# A minibinder against a Streptomyces BD-FAE-like domain

The surface covered by the binder, on a BD-FAE-like domain-containing protein from Streptomyces, was a patch of helix and loop where two tryptophans and a leucine lay among polar and charged residues.

Target sequence: MSQDERKALLALDPVPPERQEKYGPHPSQVIDLYGENAPGGRIVLLHGGFWREEWDRTHLSPFAAALAGQGMRVALVEYRRVGGGGGWPATVEDVDAALEHLGAPASVLFGHSAGGHLALWAAAKRERAAGRVVVAAPLADLARAHELRLDGDSVAAFLGGEEKVETTSWDADPMRLLPRIPVEILHGTADKEVPIELSRRYANNWGGRLHLLPGVGHYAPITPRTPAFDVLVRSLR

Starting 75-residue minibinder: SLFMDYYNQAEGDDDSPQDVARRVRIAIYRLAEASGFDSGQTKILHDSIMALNDAGVSVEEIAERADALAEELKQ

This is the structural model for those sequences.
């Protein structure tokens, strides 16, 4: 399921932005803009990839372009990642700087997977980041993700090492961070990358809306022209 | 009580132990935020109060102890 969905997503050609803005001196401190003629506030997107350098924003560019094609104004954010000068706290400092650069609050701040973690972090730390936060298959519980060894040692690597997971999670883990912006979660019941358990634990802890997507894996929600993508788009409107 | 105000603002069913625990947790974090606590102080408040909730202590007694502990931690 998730393996086939991953292949379908990565088979899509990346879509270059209409415009790109820099919010800092590092090559990863850029924002790709789509649908800039659309009225209203922006949908700001945070991509996934377990915060690792090898997963940049380009796999999410077909999603960004598809949203723009439906009349949405979209900002696809890049950030420094583990292996490329990122990790805690540099990665979240970049998210904060990108939001500050954009100025006006987003209409929606969206995150997928590890980007979902970043969106939930921002929901707690930056009350005026957006009118609402929508996340798909988020890494919503970092301590539990580490216990399960999701993507191997990726959580430990992000937080600065195995020895720092416990203490750093109190600043970084959405399970320790009260959201100050309304949160909506979509999660596929067949997700083999990020277990739905993490979203259930987050919603149990803080409340909010959890939408279960029957039979859906990790990548279909962000893959244009899938039924899961159509469901997610309705949440973004 | 500041804690009790935050607890009452959190949605949930008083007859549901899961809802009570969630509302207690929300109140802990709002009290910590209002108190200007760092993550270390927040952890102390959280661990102390959740232990009382896990032991079945009433929300009213929890609120008294949470407000008192928060004042103590500010010093």
């Amino acid at each position: 399921m998730s393996q086939d969905e991953r292949k379908a997503l990565l088979a899509l050609d990346p879509v270059p932005p209409e415009r790109q803005e820099k919010y800092g001196p590092h090559p990863s401190q850029v924002i790709d803009l789509y649908g800039e003629n659309a009225p209203g506030g922006r949908i700001v997107l945070l991509h996934g990839g377990f915060w690792r350098e090898e997963w940049d924003r380009t796999h999410l560019s077909p999603f960004a372009a598809a949203l723009a094609g439906q009349g949405m104004r979209v900002a696809l954010v890049e950030y420094r990642r583990v292996g490329g000068g990122g990790g805690w706290p540099a990665t979240v400092e970049d998210v904060d700087a990108a939001l500050e650069h954009l100025g006006a609050p987003a209409s929606v701040l969206f995150g997928h997977s590890a980007g979902g973690h970043l969106a939930l972090w921002a929901a707690a730390k930056r009350e005026r980041a957006a009118g609402r936060v929508v996340v798909a298959a988020p890494l919503a519980d970092l301590a539990r993700a580490h216990e399960l060894r999701l993507d191997g040692d990726s959580v430990a690597a992000f937080l600065g090492g195995e020895e720092k997971v416990e203490t750093t999670s109190w600043d970084a883990d959405p399970m320790r961070l009260l959201p100050r912006i309304p949160v909506e979660i979509l999660h596929g019941t067949a997700d083999k990358e990020v277990p739905i358990e993490l979203s259930r634990r987050y919603a149990n802890n803080w409340g909010g809306r959890l939408h279960l997507l029957p039979g859906v894996g990790h990548y279909a929600p962000i893959t244009p022209r899938t039924p899961a993508f159509d469901v997610l788009v309705r949440s973004l409107r | 009580s500041l804690f009790m105000d935050y607890y009452n603002q959190a949605e949930g069913d008083d007859d549901s132990p899961q809802d009570v625990a969630r509302r207690v947790r929300i109140a802990i974090y709002r009290l910590a935020e209002a108190s200007g606590f760092d993550s270390g102080q927040t952890k102390i408040l959280h661990d102390s109060i959740m232990a009382l909730n896990d032991a079945g202590v009433s929300v009213e007694e929890i609120a008294e102890r949470a407000d008192a502990l928060a004042e103590e931690l500010k010093q």

All structures and effects on binding described here were computed, not measured.

Binder helix 2 set R22, R25, I26, Y29 and R30 along the target's R176, L178, N205 and W206, while its E33 formed a salt bridge with target R180. From helix 3, S39, K43 and H46 met target W170. Throughout, residues numbered above 75 belong to the target, and every replacement was in the binder.

## Design 1: R to T at position 22, R to L at 25, S to H at 39

Predicted affinity following these replacements turned out far lower than that of the starting design, which remained the current lead. Both arginines had lain against target N205 and W206, with R25 hydrogen-bonded to N205 and S39 to D171. Leucine cannot make such a side-chain bond, but the variant had no reliable pose to show which loss mattered.

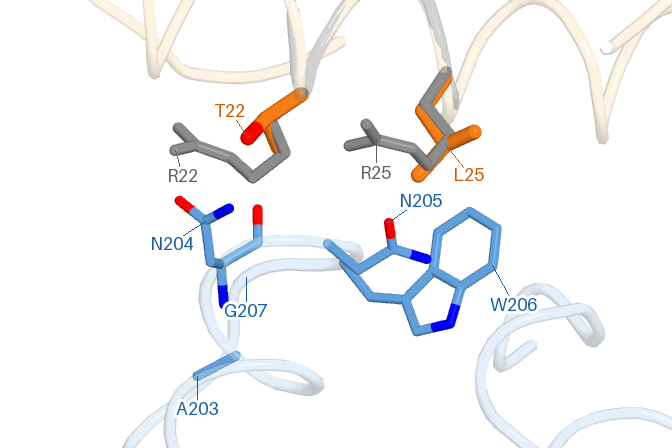
R to T at position 22 and R to L at 25, overlaid on the earlier pose near target N205 and W206, with old side chains gray, new ones orange and target residues blue. Dashes in these pictures mark polar contacts in a single prediction; the discussion ignores those that don't recur across predictions.

## Design 2: Y to L at position 6

The L6 variant's predicted binding paralleled the current lead's, and it was not kept. Neither side chain at this helix 1 position touched the target consistently.

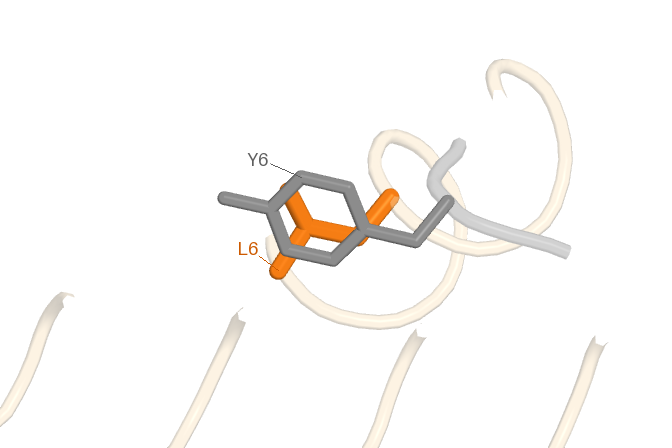
Y to L at position 6, with no target residue close enough to draw.

## Design 3: R to Y at position 22, Y to F at 29, R to D at 30

This binder was a weaker predicted hit than the current lead, and its placement was uncertain. The original residues had covered target R176, L178, N205 and W206. Aspartate may have been a poor substitute for the long R30 side chain against hydrophobic L178, although its effect was not isolated.

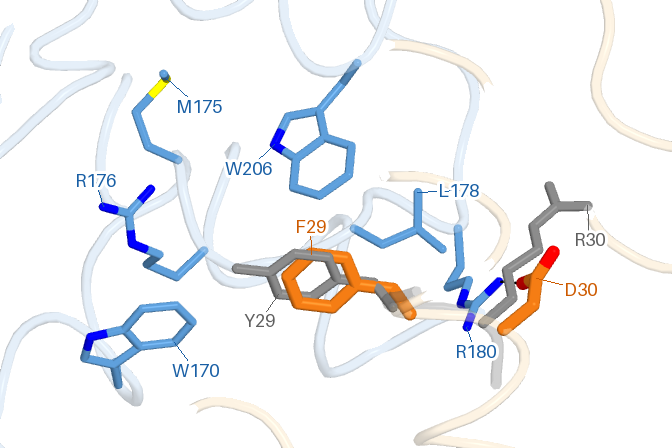
Y to F at position 29 and R to D at 30, near target R176, L178 and W206.

## Design 4: R to F at position 25, E to I at 33

This variant was predicted to bind less favorably than the current lead and found no dependable pose. Nonpolar side chains could supply neither the hydrogen bond from R25 to target N205 nor the salt bridge from E33 to R180.

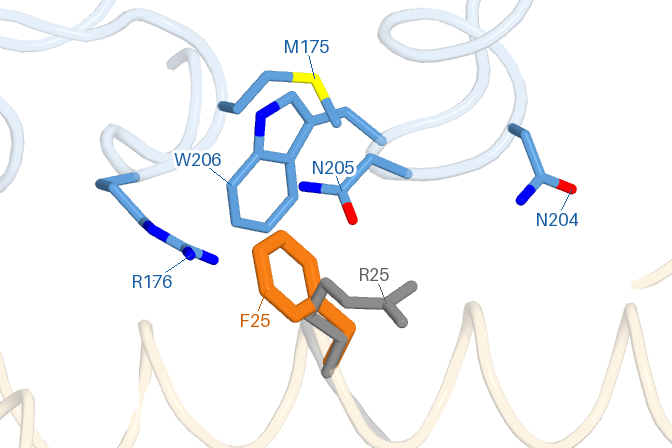
R to F at position 25, overlaid on the earlier pose near target N205 and W206.

## Design 5: R to V at position 22

Predicted affinity with V22 was essentially unchanged, so R22 stayed. Valine gave up the contact with target N205 but still touched W206, suggesting that arginine's charge and reach were dispensable here.

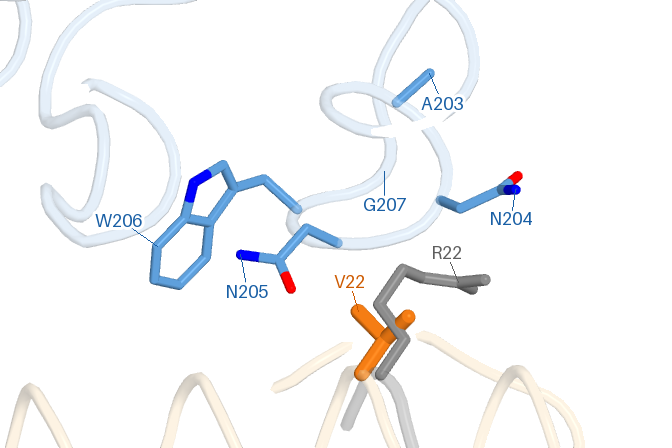
R to V at position 22, near target N205 and W206.

## Design 6: R to E at position 25, E to Y at 33, K to D at 43

This variant's predicted binding fell far short of the current lead's, with no settled pose. The replacements removed the partners of target N205 and R180 and put a short carboxylate where K43 had rested on W170. Any of these could have contributed.

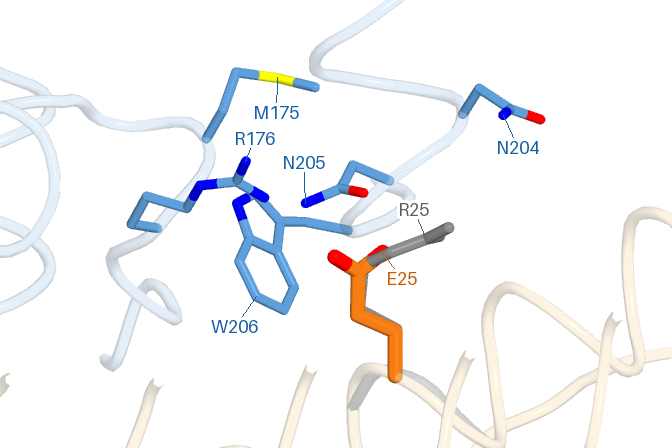
R to E at position 25, overlaid on the earlier pose near target R176, N205 and W206.

## Design 7: I to H at position 26

The H26 binder was a weaker predicted hit than the current lead and could not be placed with confidence. I26 had nestled against target L178 and W206, a hydrophobic spot that probably suited an aliphatic side chain better than a polar ring.

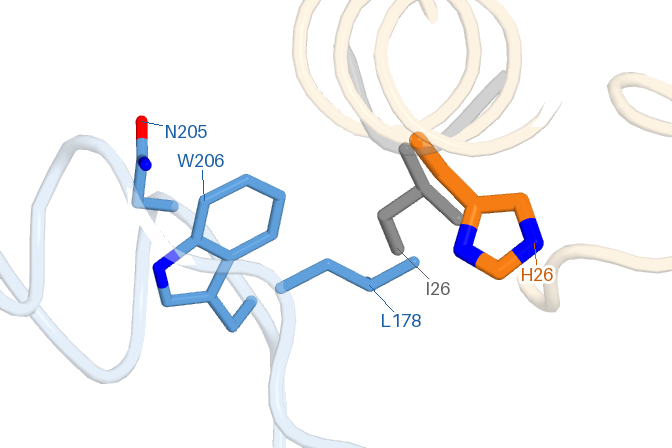
I to H at position 26, near target L178 and W206.

## Design 8: Y to H at position 29

In the modelled complex, the H29 variant was predicted to bind far more favorably than the current lead, and it took the lead's place. Tyrosine had leaned on target R176, L178 and W206. Histidine kept the latter two contacts and hydrogen-bonded to the R176 backbone, while binder T42 came against W170. The smaller polar ring may have let the helices seat more closely.

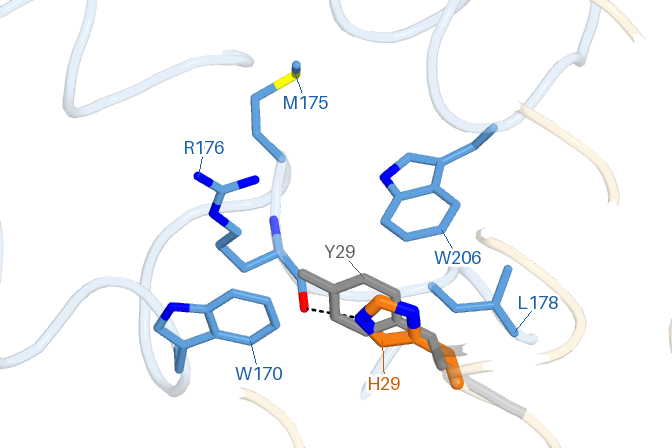
Y to H at position 29, near target R176, L178 and W206.

## Design 9: Q to T at position 18, K to H at 43

Predicted affinity following this pair turned out lower than the current lead's. Q18, in helix 2, had only grazed target N204, and threonine made no lasting contact. H43 stayed against W170 and added a hydrogen bond to it, so the contacts did not readily explain the decline.

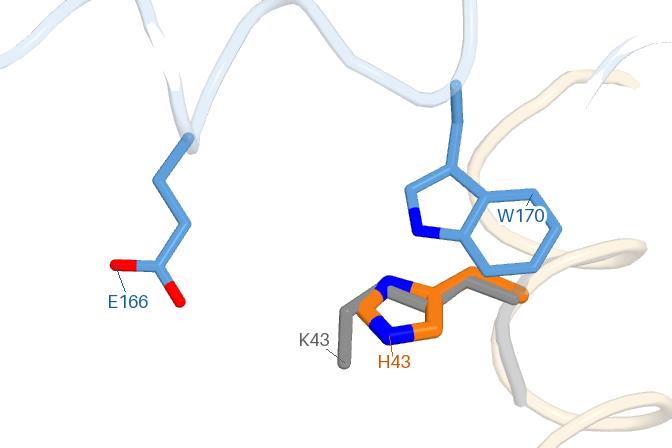
K to H at position 43, near target E166 and W170.

## Design 10: Q to A at position 18, R to S at 25, I to N at 26

This variant's predicted binding greatly underperformed the current lead's, and its pose was unresolved. Beyond the marginal Q18 contact, it removed R25, which now bonded to both the side chain and backbone of target N205. Serine probably lacked the reach, and asparagine the hydrophobic surface that I26 had offered L178 and W206.

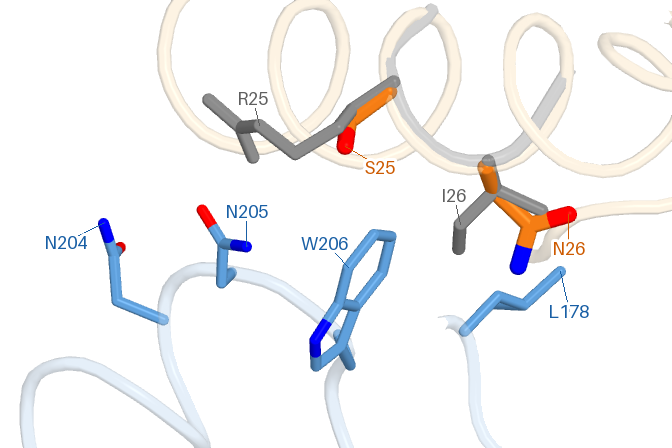
R to S at position 25 and I to N at 26, overlaid on the earlier pose near target L178, N205 and W206.

## Design 11: K to E at position 43

The E43 binder was a weaker predicted hit than the current lead, although glutamate touched target W170 as lysine had. Charge offered a possible explanation: a cation suits an aromatic face, and the target's acidic E166 lay nearby.

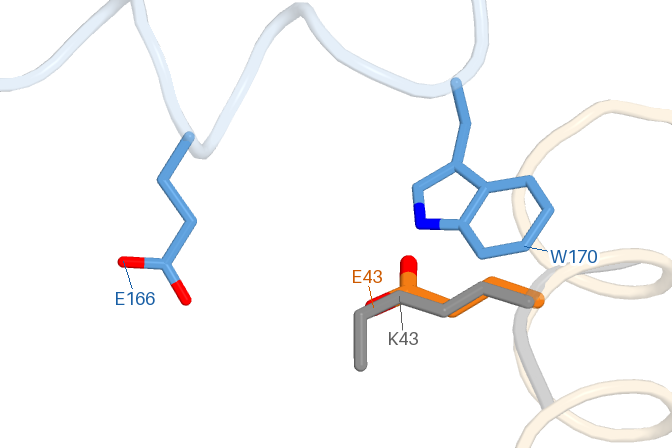
K to E at position 43, near target E166 and W170.

## Design 12: I to V at position 26, E to Q at 33

This variant was predicted to bind more favorably than the current lead, and both replacements were carried forward. Valine preserved the hydrophobic contacts with target L178 and W206. Glutamine lost the salt bridge but stayed against R180 and hydrogen-bonded to the L178 backbone. Unlike a carboxylate, an amide can donate such a bond, though neither replacement was tested alone.

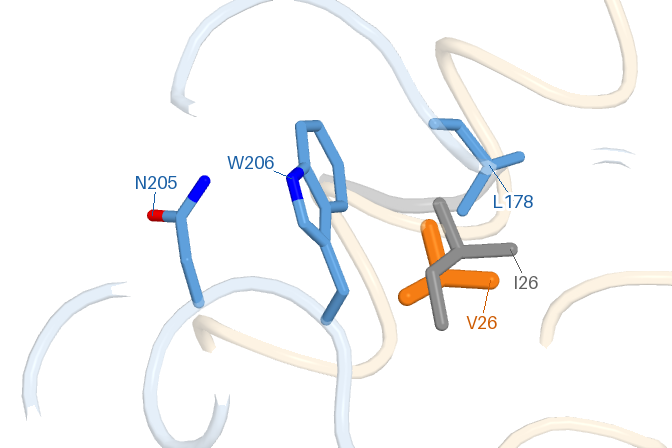
I to V at position 26, near target L178 and W206.

## Design 13: Q to E at position 33, S to Y at 39, K to V at 43

Predicted affinity turned out far lower than the current lead's, and no reliable pose emerged. Glutamate withdrew the amide that had bonded to target L178. Bulky tyrosine displaced the small serine that had touched W170 and bonded to D171, and valine removed the long lysine from W170. Their separate effects remained unknown.

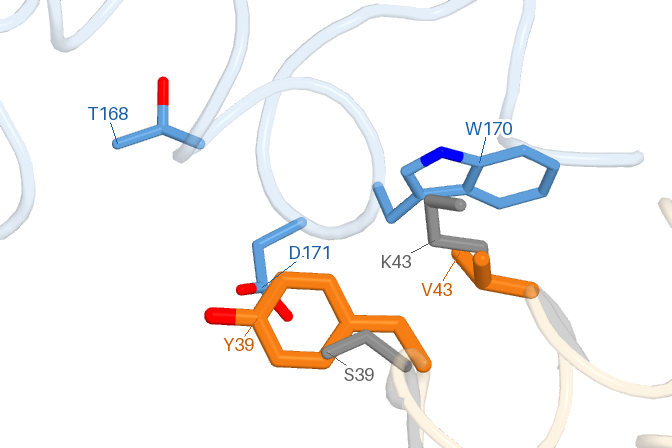
S to Y at position 39 and K to V at 43, overlaid on the earlier pose near target W170 and D171.

## Design 14: L to A at position 2, V to R at 26, H to F at 29

This variant's predicted binding trailed the current lead's by a wide margin. Position 2 stayed clear of the target. R26 kept valine's contacts and bonded to the W206 backbone. F29 added R176 to histidine's neighbors, which by then were W170, L178 and W206.

Elsewhere, however, R22 left W206, and R25 and Q33 lost their bonds to the backbones of N205 and L178. The larger side chains may have shifted helix 2, gaining local contacts at their neighbors' expense.

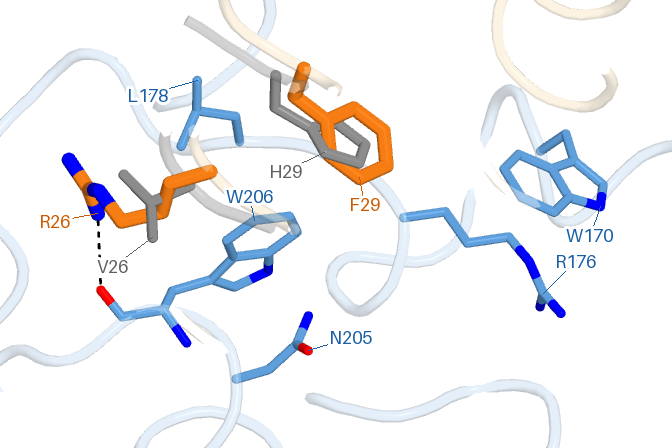
V to R at position 26 and H to F at 29, near target R176, L178 and W206.

## Design 15: Y to F at position 6, Q to A at 9, D to M at 47

This binder was a stronger predicted hit and became the current lead. Positions 6 and 9, in helix 1, made no steady target contact before or after. M47, in helix 3, only brushed target W170, as aspartate had, and H29 lost its W170 contact. The contacts did not explain the gain, though removing a negative charge near W170 may have helped.

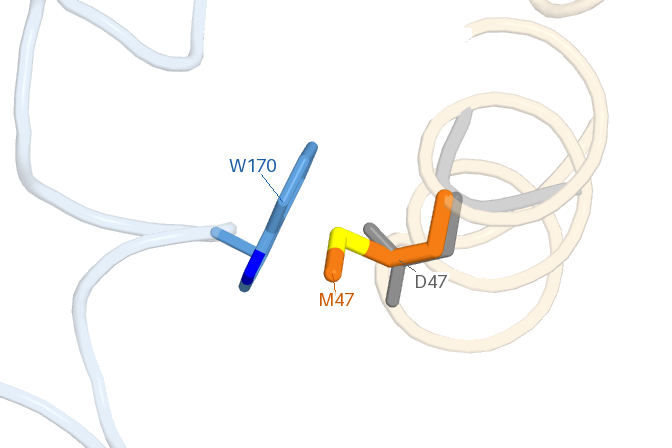
D to M at position 47, near target W170.

## Design 16: R to H at position 22, H to F at 29, K to R at 43

This variant was predicted to bind far less favorably than the current lead and lacked a convincing pose. The outgoing residues had touched target N205, W206, L178 and W170. Every design containing F29 lost predicted affinity, but always alongside other replacements.

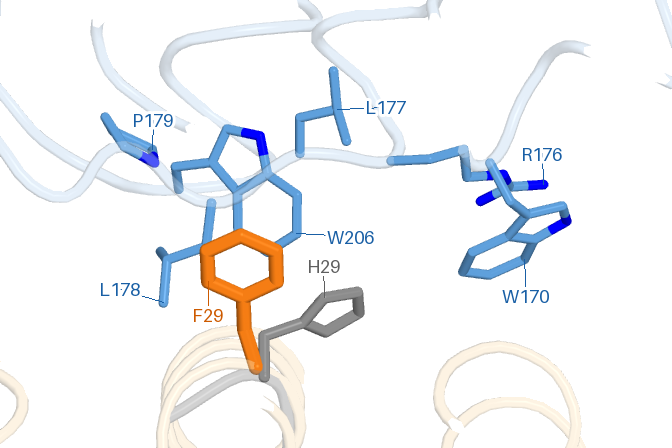
H to F at position 29, overlaid on the earlier pose near target R176, L178 and W206.

## The final design

Design 15 was the best overall, with a confidently modelled interface and far stronger predicted binding than the start. It carried F6, A9, V26, H29, Q33 and M47.

Final sequence: SLFMDFYNAAEGDDDSPQDVARRVRVAIHRLAQASGFDSGQTKILHMSIMALNDAGVSVEEIAERADALAEELKQ

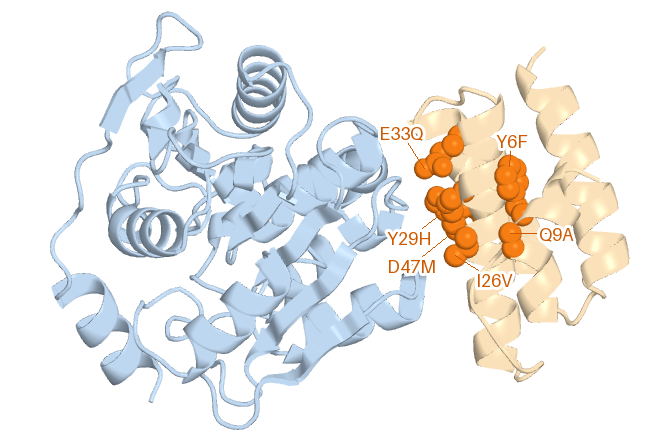
The final complex, with the target pale blue, the binder pale orange and side chains that differ from the start as orange spheres.

## What this target wants from a binder

The predictions favored a compact hydrophobic residue at binder position 26, valine or isoleucine, against target L178 and W206, with histidine beside it at 29. That histidine gave the clearest single gain, although its bond to R176 did not persist in the final model.

Around this core, the favored design hydrogen-bonded to the target's backbone: R25 to N205, Q33 to L178, R30 to P179 and loop residue E11 to G208. Every design replacing R25 fared worse, though none isolated it. Position 22 tolerated valine. On helix 3, the predictions favored keeping S39, T42, K43 and H46 around target W170, with the small serine bonded to D171.

They argued against polar or bulky residues at 26, a negative charge at 43 and, less certainly, phenylalanine at 29. An extra hydrogen bond was not by itself a sign of stronger predicted binding.